# Designing a minibinder for a SpoIIAA-like protein

The target is a SpoIIAA-like protein from Cytophagales, possibly one domain of a longer chain. Its binding site combines helices and loops, with acidic side chains around a more hydrophobic patch.

Target sequence: MEAYKSTFQTIRVYEDLKLLAKEWTTDTEYMSEQKFKEEVEKIAEVAEKYKVEKFHDNTTNFLFPISPELQTWVNESIFTRFIGAGLRKYALIVSKEMIAQLSIEQTMEEDNASSFQVKYFDSPEKASEWLQS

Starting binder, a 77-residue helical miniprotein: MKVKLTDKQKELLKEAEELLDQAPKVGPEEQEAVLSKVFKIVKKIKEGMTKKEKRYVEYYVALFLRKSKRRQKARRR

Backbone model:
Amino acid sequence: MEAYKSTFQTIRVYEDLKLLAKEWTTDTEYMSEQKFKEEVEKIAEVAEKYKVEKFHDNTTNFLFPISPELQTWVNESIFTRFIGAGLRKYALIVSKEMIAQLSIEQTMEEDNASSFQVKYFDSPEKASEWLQS
Amino acid sequence: MKVKLTDKQKELLKEAEELLDQAPKVGPEEQEAVLSKVFKIVKKIKEGMTKKEKRYVEYYVALFLRKSKRRQKARRR
């Protein structure tokens, strides 16, 4: 079911699978840092509400460059909430935009991201296969 | 940029920025050569840096290239 939708993303929850599936839009290209924070806080809220254990994160159209300062904030304020909700596997479909993808990878190198498994895929199908395994 | 650079690192960064401004203006083969030079310069800047400092340098360079590409596209409009 669709748990949240904004200009920037759609979040769906599959409760029987304990899965949060999300997809970003190209409007993220001009998203402000404040809007980025609001959007990722919503992800955490949904993850906590449904106690999801798996993320299917389609970042193909995610075009926002996450600054090093925001990466630290995500680690301290968001990843801690993902861990508390029960996150175990975080599958990412890579962004088509080089700086966005670099900044995602830098974010996933933060210390709290070591508390769950992170893998990158070039297709949504391969990501789904890994999450089911 | 939130990393303190030596005077030599600042000179190298300025050289990299000039090359990055050129990259969107040239053909594919020339662009590859320009970006290869940038890569070598960035490796020199990063020598002796901590992981966090390298992260800032890499992010800054990537962001600079993106801004340069956007400036070039805007001029063609």

All structures and binding effects here come from computation, not measurement.

The starting binder uses mainly its third helix. Its Y56 and Y59 lie along the target's P65–E69 stretch, A62 and L63 meet target I99, and R55 and R70 reach target E110 and E29, respectively. Mutations are always in the binder, and each variant is compared with the parent, the best design so far.

## What do K2→E and R55→E do?

Predicted affinity decreases. In the parent, loop residue K2 forms a salt bridge with target E69, and R55 forms one with target E110 while also holding target Q106. Reversing the charges probably turns attraction into repulsion, though the variant has no reliable pose to confirm it.

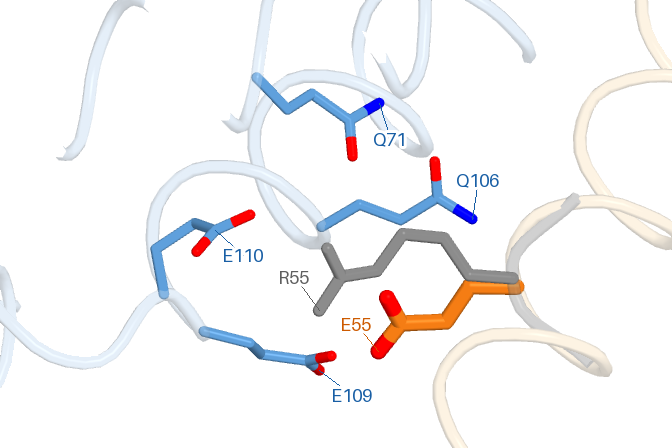
R55→E overlaid on the parent's pose near target Q106 and E110, with the old side chain gray, the new one orange and target residues blue. The close-ups each come from a single predicted structure, whose polar contacts are dashed; only those that persist from model to model count as bonds in the text.

## How do V38→A and L63→I fare?

The modelled interaction gets weaker, and the binder's placement becomes uncertain. V38, in helix 2, has no lasting target contact in the parent, while binder L63 rests against target I99. Alanine may loosen the binder's own packing, and isoleucine, branched near the backbone, may suit helix 3 less well.

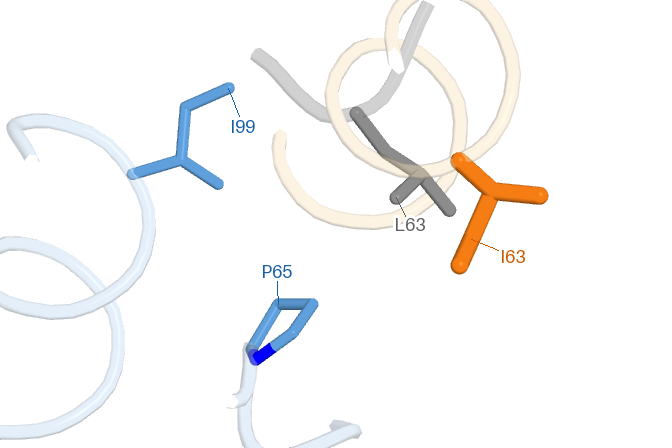
Binder L63→I beside target P65 and I99.

## What comes of F39→Q and L65→A?

These mutations are predicted to stabilize the complex, and the variant becomes the parent. F39, in helix 2, has no steady target contact, and L65, in helix 3, only grazes target M98. Neither replacement engages the target consistently, and binder L63 loses its packing on target I99, so the contacts don't explain the gain.

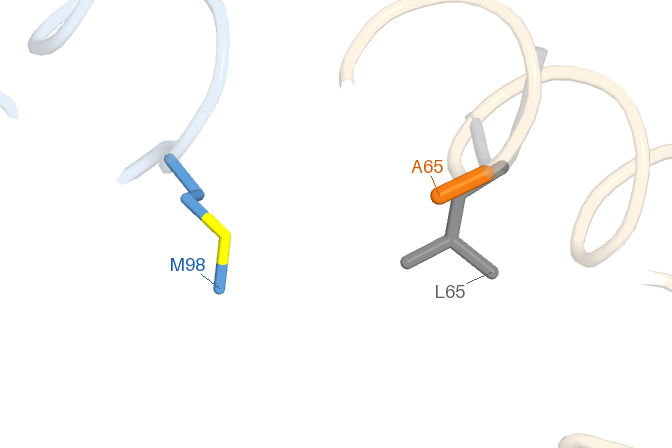
L65→A near target M98.

## What happens with K52→S and E58→M?

Predicted affinity falls sharply, and no dependable pose emerges. In the parent's third helix, K52 just brushes target T72, and E58 skims target L102 and Q106. Such faint contacts leave the size of the loss unexplained.

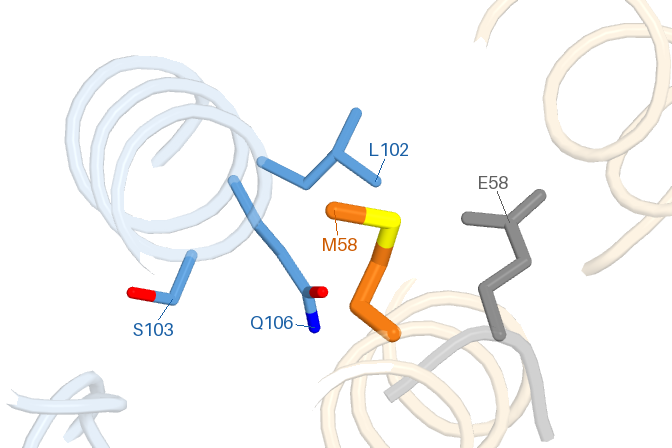
E58→M near target L102, S103 and Q106.

## Where do R66→K and R70→K lead?

The pair is expected to hurt badly. The parent's R66 hydrogen-bonds to the backbone of target L63, lies against target P65 and I99, and pairs with target E97, while R70 pairs with target E29. Lysine keeps the charge, so arginine's reach and flat, hydrogen-bonding tip may matter at one or both positions. The variant's own pose is unresolved.

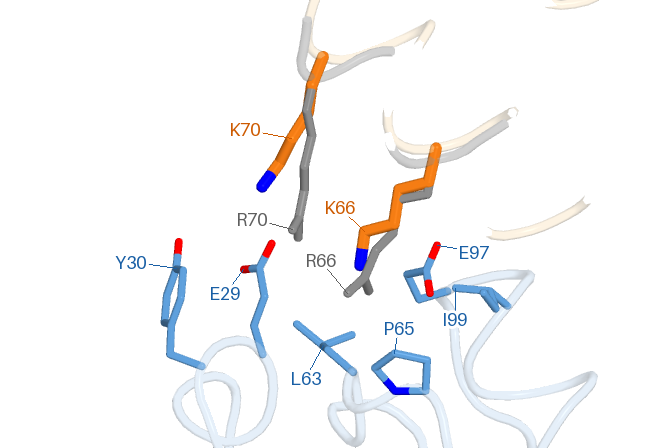
R66→K and R70→K among target E29, Y30, L63, P65, E97 and I99.

## What is the effect of Y59→S and R70→L?

They are predicted to destabilize the complex severely, leaving no trustworthy pose. The parent's Y59 covers target P65 through P68, touches I99 and S103, and hydrogen-bonds to the P65 backbone. Serine cannot span that surface, and leucine cannot replace R70's salt bridge to target E29. Either loss could be responsible.

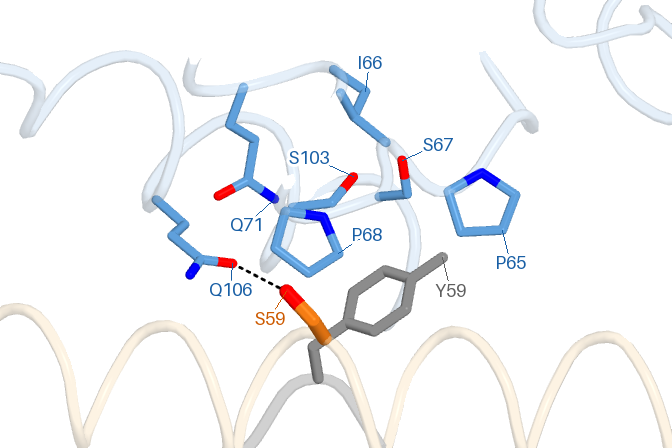
Y59→S facing target P65–P68, S103 and Q106.

## How does the binder take K51→E and L63→M?

The modelled interaction gets much weaker. Position 51 loses its faint contact with target E109, while methionine packs on target P65 and I99, which binder L63 only grazed. However, Y59 and R66 lose their hydrogen bonds to the target backbone, and R66 parts from target E97. The closer packing may come at its neighbors' expense, and E51 may be repelled by the acidic surface.

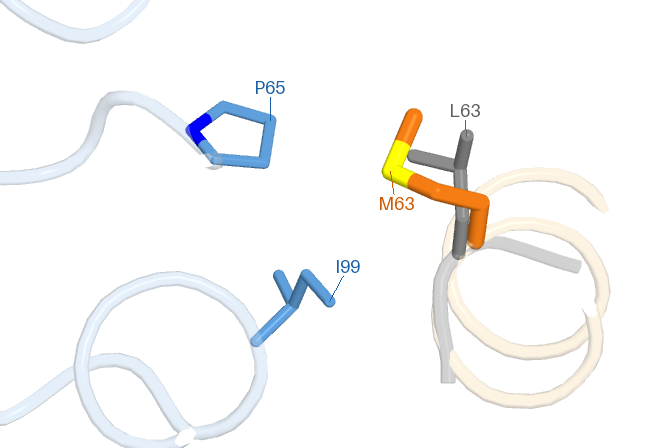
Binder L63→M beside target P65 and I99.

## What follows from R55→L and E58→Q?

This combination is predicted to be very damaging, with no convincing pose. Leucine cannot keep R55's salt bridge to target E110. That seems a likelier cause than the modest change at position 58, which hardly touches target L102 and Q106 in the parent.

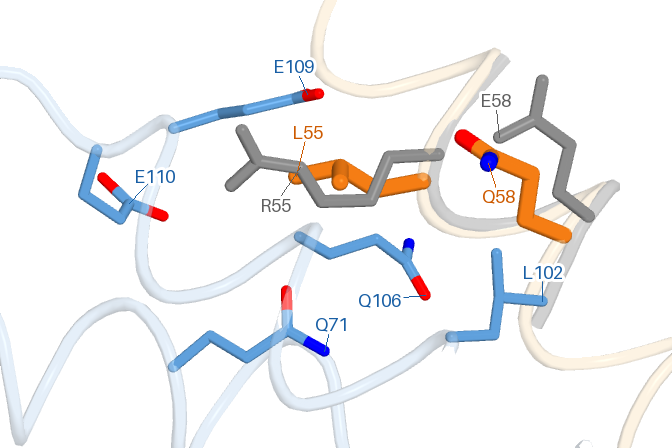
R55→L and E58→Q near target L102, Q106 and E110.

## What do R55→K and E58→V do?

Predicted affinity increases, and both mutations carry forward. K55 keeps the salt bridge to target E110 but trades target Q106 for packing on P68 and Q71 and a hydrogen bond to T72. V58 settles against target L102, S103 and Q106, where a compact hydrophobic group plausibly fits better than glutamate.

The pose also shifts. Binder L35 and V38 reach target I99 as Y59 and A62 leave it, and Y59 gives up its backbone hydrogen bond.

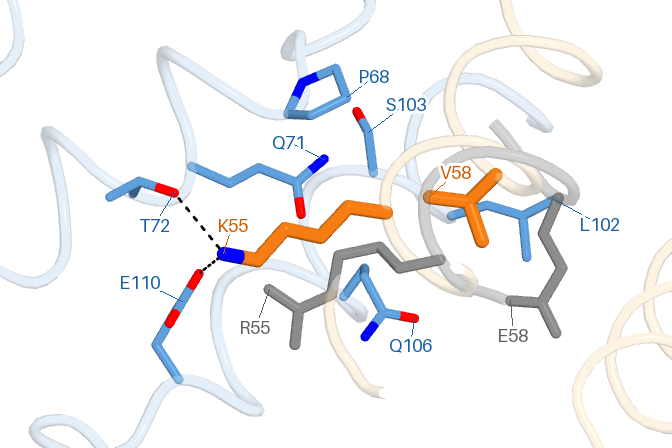
R55→K and E58→V with target P68, Q71, T72, L102, S103, Q106 and E110.

## How do Y56→K and V58→K fare?

A large drop in affinity is predicted. K56 still touches target P68 and replaces tyrosine's hydrogen bond to target E69 with a salt bridge, but K58 keeps only L102 of valine's target partners. The pose moves again, taking binder L35 and V38 off target I99. The new charge pair apparently cannot offset the lost packing.

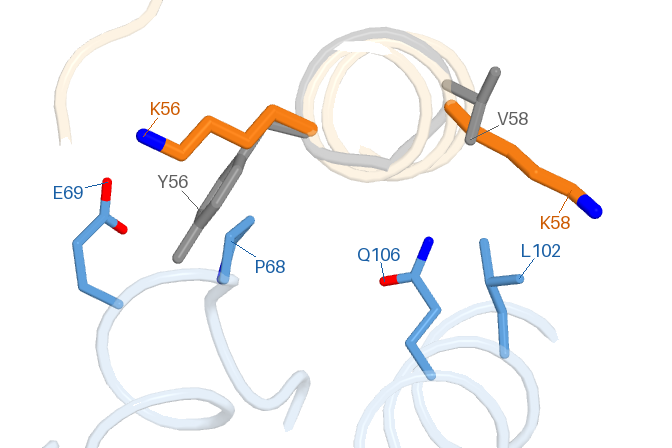
Y56→K and V58→K near target P68, E69, L102 and Q106, with the old binder overlaid on the new pose.

## What happens with K55→L and K69→W?

The complex is predicted to be far less stable, and its arrangement is uncertain. Binder K69 has no steady target contact, but K55 bonds to target T72 and E110, which leucine's side chain cannot do. Position 55 again seems to need positive charge, though the bulky tryptophan may also contribute.

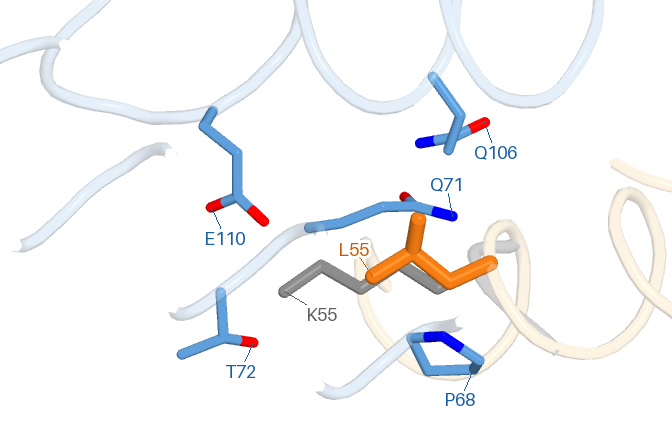
K55→L overlaid on the parent's pose near target P68, Q71, T72 and E110.

## What comes of E32→Q and V38→K?

These helix 2 mutations are expected to hurt considerably, and no clear pose results. Glutamine should ease the repulsion between binder E32 and target E97. Lysine, however, puts a charge where V38 packs on hydrophobic target I99, which may outweigh any relief.

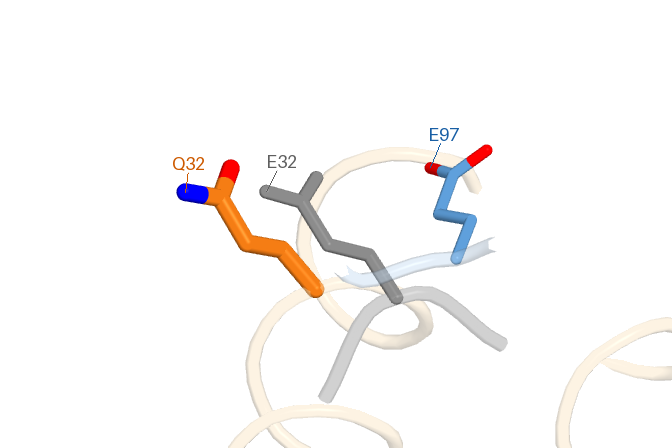
E32→Q overlaid on the parent's pose near target E97.

## Where do Y56→R and R66→M lead?

Predicted affinity goes down. R56 forms a salt bridge with target E69 but loses tyrosine's packing on target P68, while M66 stays against target P65 as arginine did. Elsewhere, binder Q39 gains target L102 and K51 loses its hydrogen bond to the target E109 backbone. An aromatic ring at 56 may be worth more than a charge.

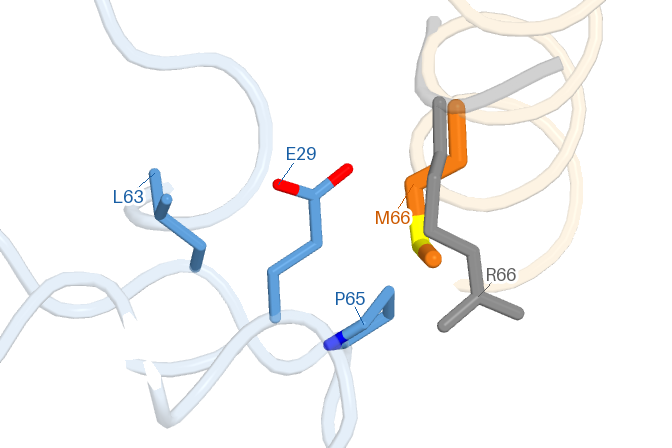
R66→M near target E29, L63 and P65.

## What is the effect of V38→L and R70→S?

The modelled interaction weakens greatly. L38 leaves target I99 and only skims L102, while S70 trades the salt bridge with target E29 for a hydrogen bond to target Y30. Binder R66 also reaches Y30, but these additions apparently fail to compensate.

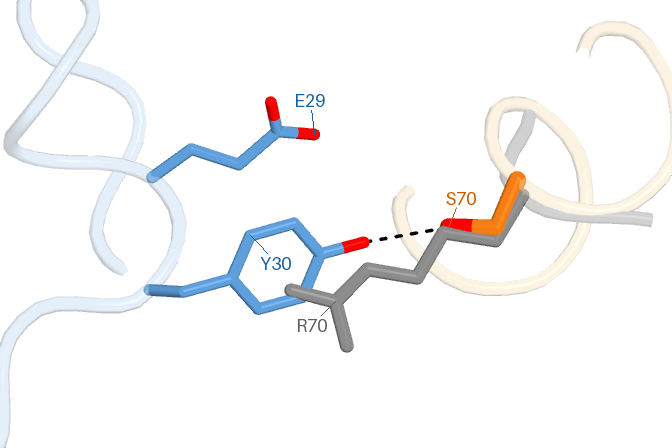
R70→S beside target E29 and Y30.

## How does the binder take L35→E and Q39→T?

The pair is predicted to destabilize the complex. L35's packing on target E97 and I99 dwindles to light contact with E97 and M98, possibly through charge repulsion. Position 39 remains marginal. Farther away, binder K51, A65 and R70 lose their holds on target E109, I99 and E29, respectively.

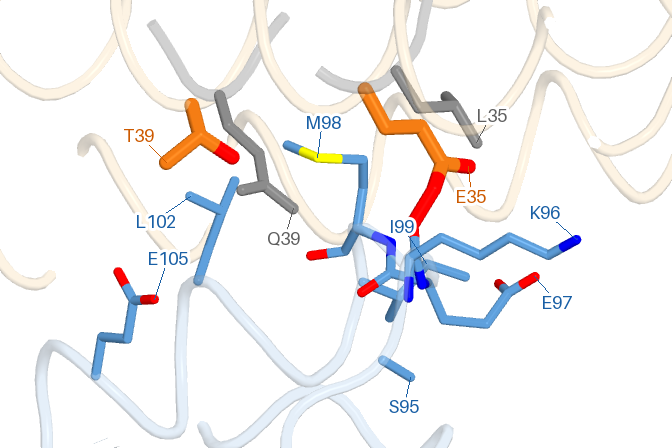
L35→E and Q39→T facing target S95–I99 and L102.

## What follows from L20→S and K55→Y?

Predicted affinity drops steeply, with no credible pose. Tyrosine lacks the charge that pairs K55 with target E110. L20, in helix 1, scarcely meets target I99, but a polar replacement could weaken the binder's own packing.

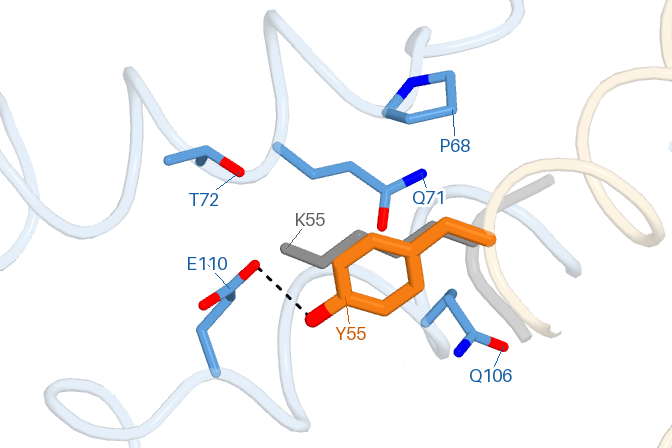
K55→Y near target P68, Q71, T72 and E110.

## What do L35→G and K73→R do?

This variant is predicted to be advantageous and becomes the parent. K73 has no steady target contact, whereas R73 forms a salt bridge with target E29 and a hydrogen bond to Y30. G35 gives up leucine's packing on target E97 and I99, but binder L20 now packs on I99, and R66 on target E29. Arginine's reach and the room left by glycine could both contribute.

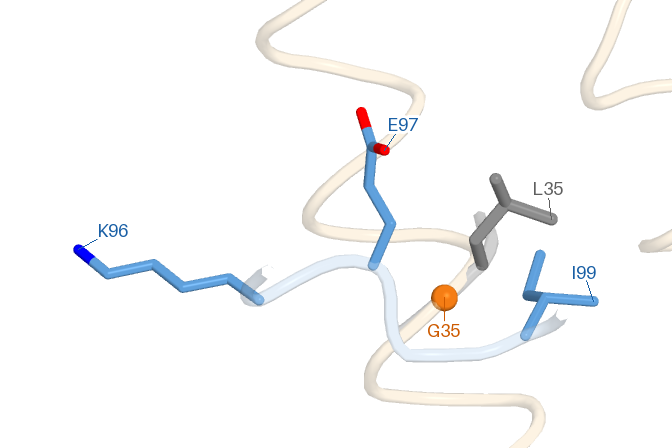
L35→G near target K96, E97 and I99.

## How do K69→F and R70→L fare?

They are predicted to be highly damaging. F69 finds no lasting partner where lysine brushed target L63, and L70 loses arginine's salt bridge and backbone hydrogen bond to target E29. Binder L20 and R66 also lose their recent packing gains, although Q39 meets target L102. The acidic end of the site seems poorly suited to hydrophobic replacements.

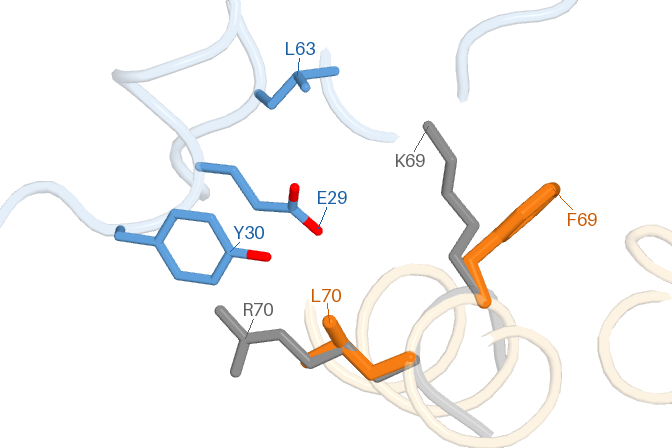
R70→L and K69→F near target E29, Y30 and L63.

## What happens with S36→R and V61→A?

The modelled interaction becomes far weaker, and the pose is in doubt. In the parent, S36 only grazes target K96, and V61 target L102. Arginine might repel that lysine and alanine might leave a cavity, but these slight contacts settle little.

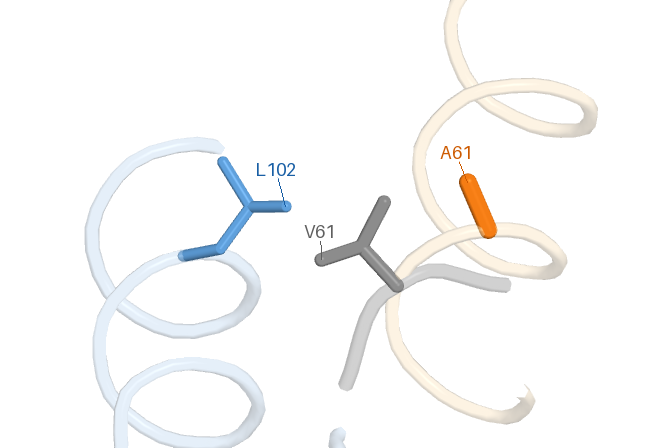
V61→A beside target L102.

## What does this target want from a binder?

The best design carries L35→G, F39→Q, R55→K, E58→V, L65→A and K73→R. Its predicted affinity is far above the starting binder's, and its interface is modelled with confidence.

Final sequence: MKVKLTDKQKELLKEAEELLDQAPKVGPEEQEAVGSKVQKIVKKIKEGMTKKEKKYVVYYVALFARKSKRRQRARRR

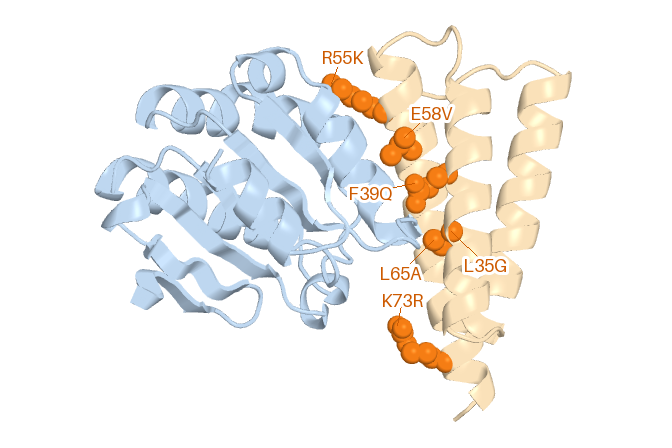
The final complex, with the target pale blue, the binder pale orange and side chains that differ from the start as orange spheres.

The predictions favor a third helix with a hydrophobic middle and positive ends. In the middle, binder Y56 and Y59 lay aromatic rings along target P65–P68, supported by A62, L63 and R66 at P65. Compact V58 fits against target L102, S103 and Q106, while A65 and helix 1's L20 cover target I99.

At one end, binder K51 and K55 pair with target D111 and E110, and nearby K46 hydrogen-bonds to target Q106. At the other, R70 and R73 pair with target E29.

Because mutations came in pairs, lessons about single positions remain inferences. Still, the predictions argue against removing the positive charge at binder position 55, replacing the arginines at 66 and 70, giving up either tyrosine, or putting lysine at 38 or 58, which face the target's hydrophobic patch.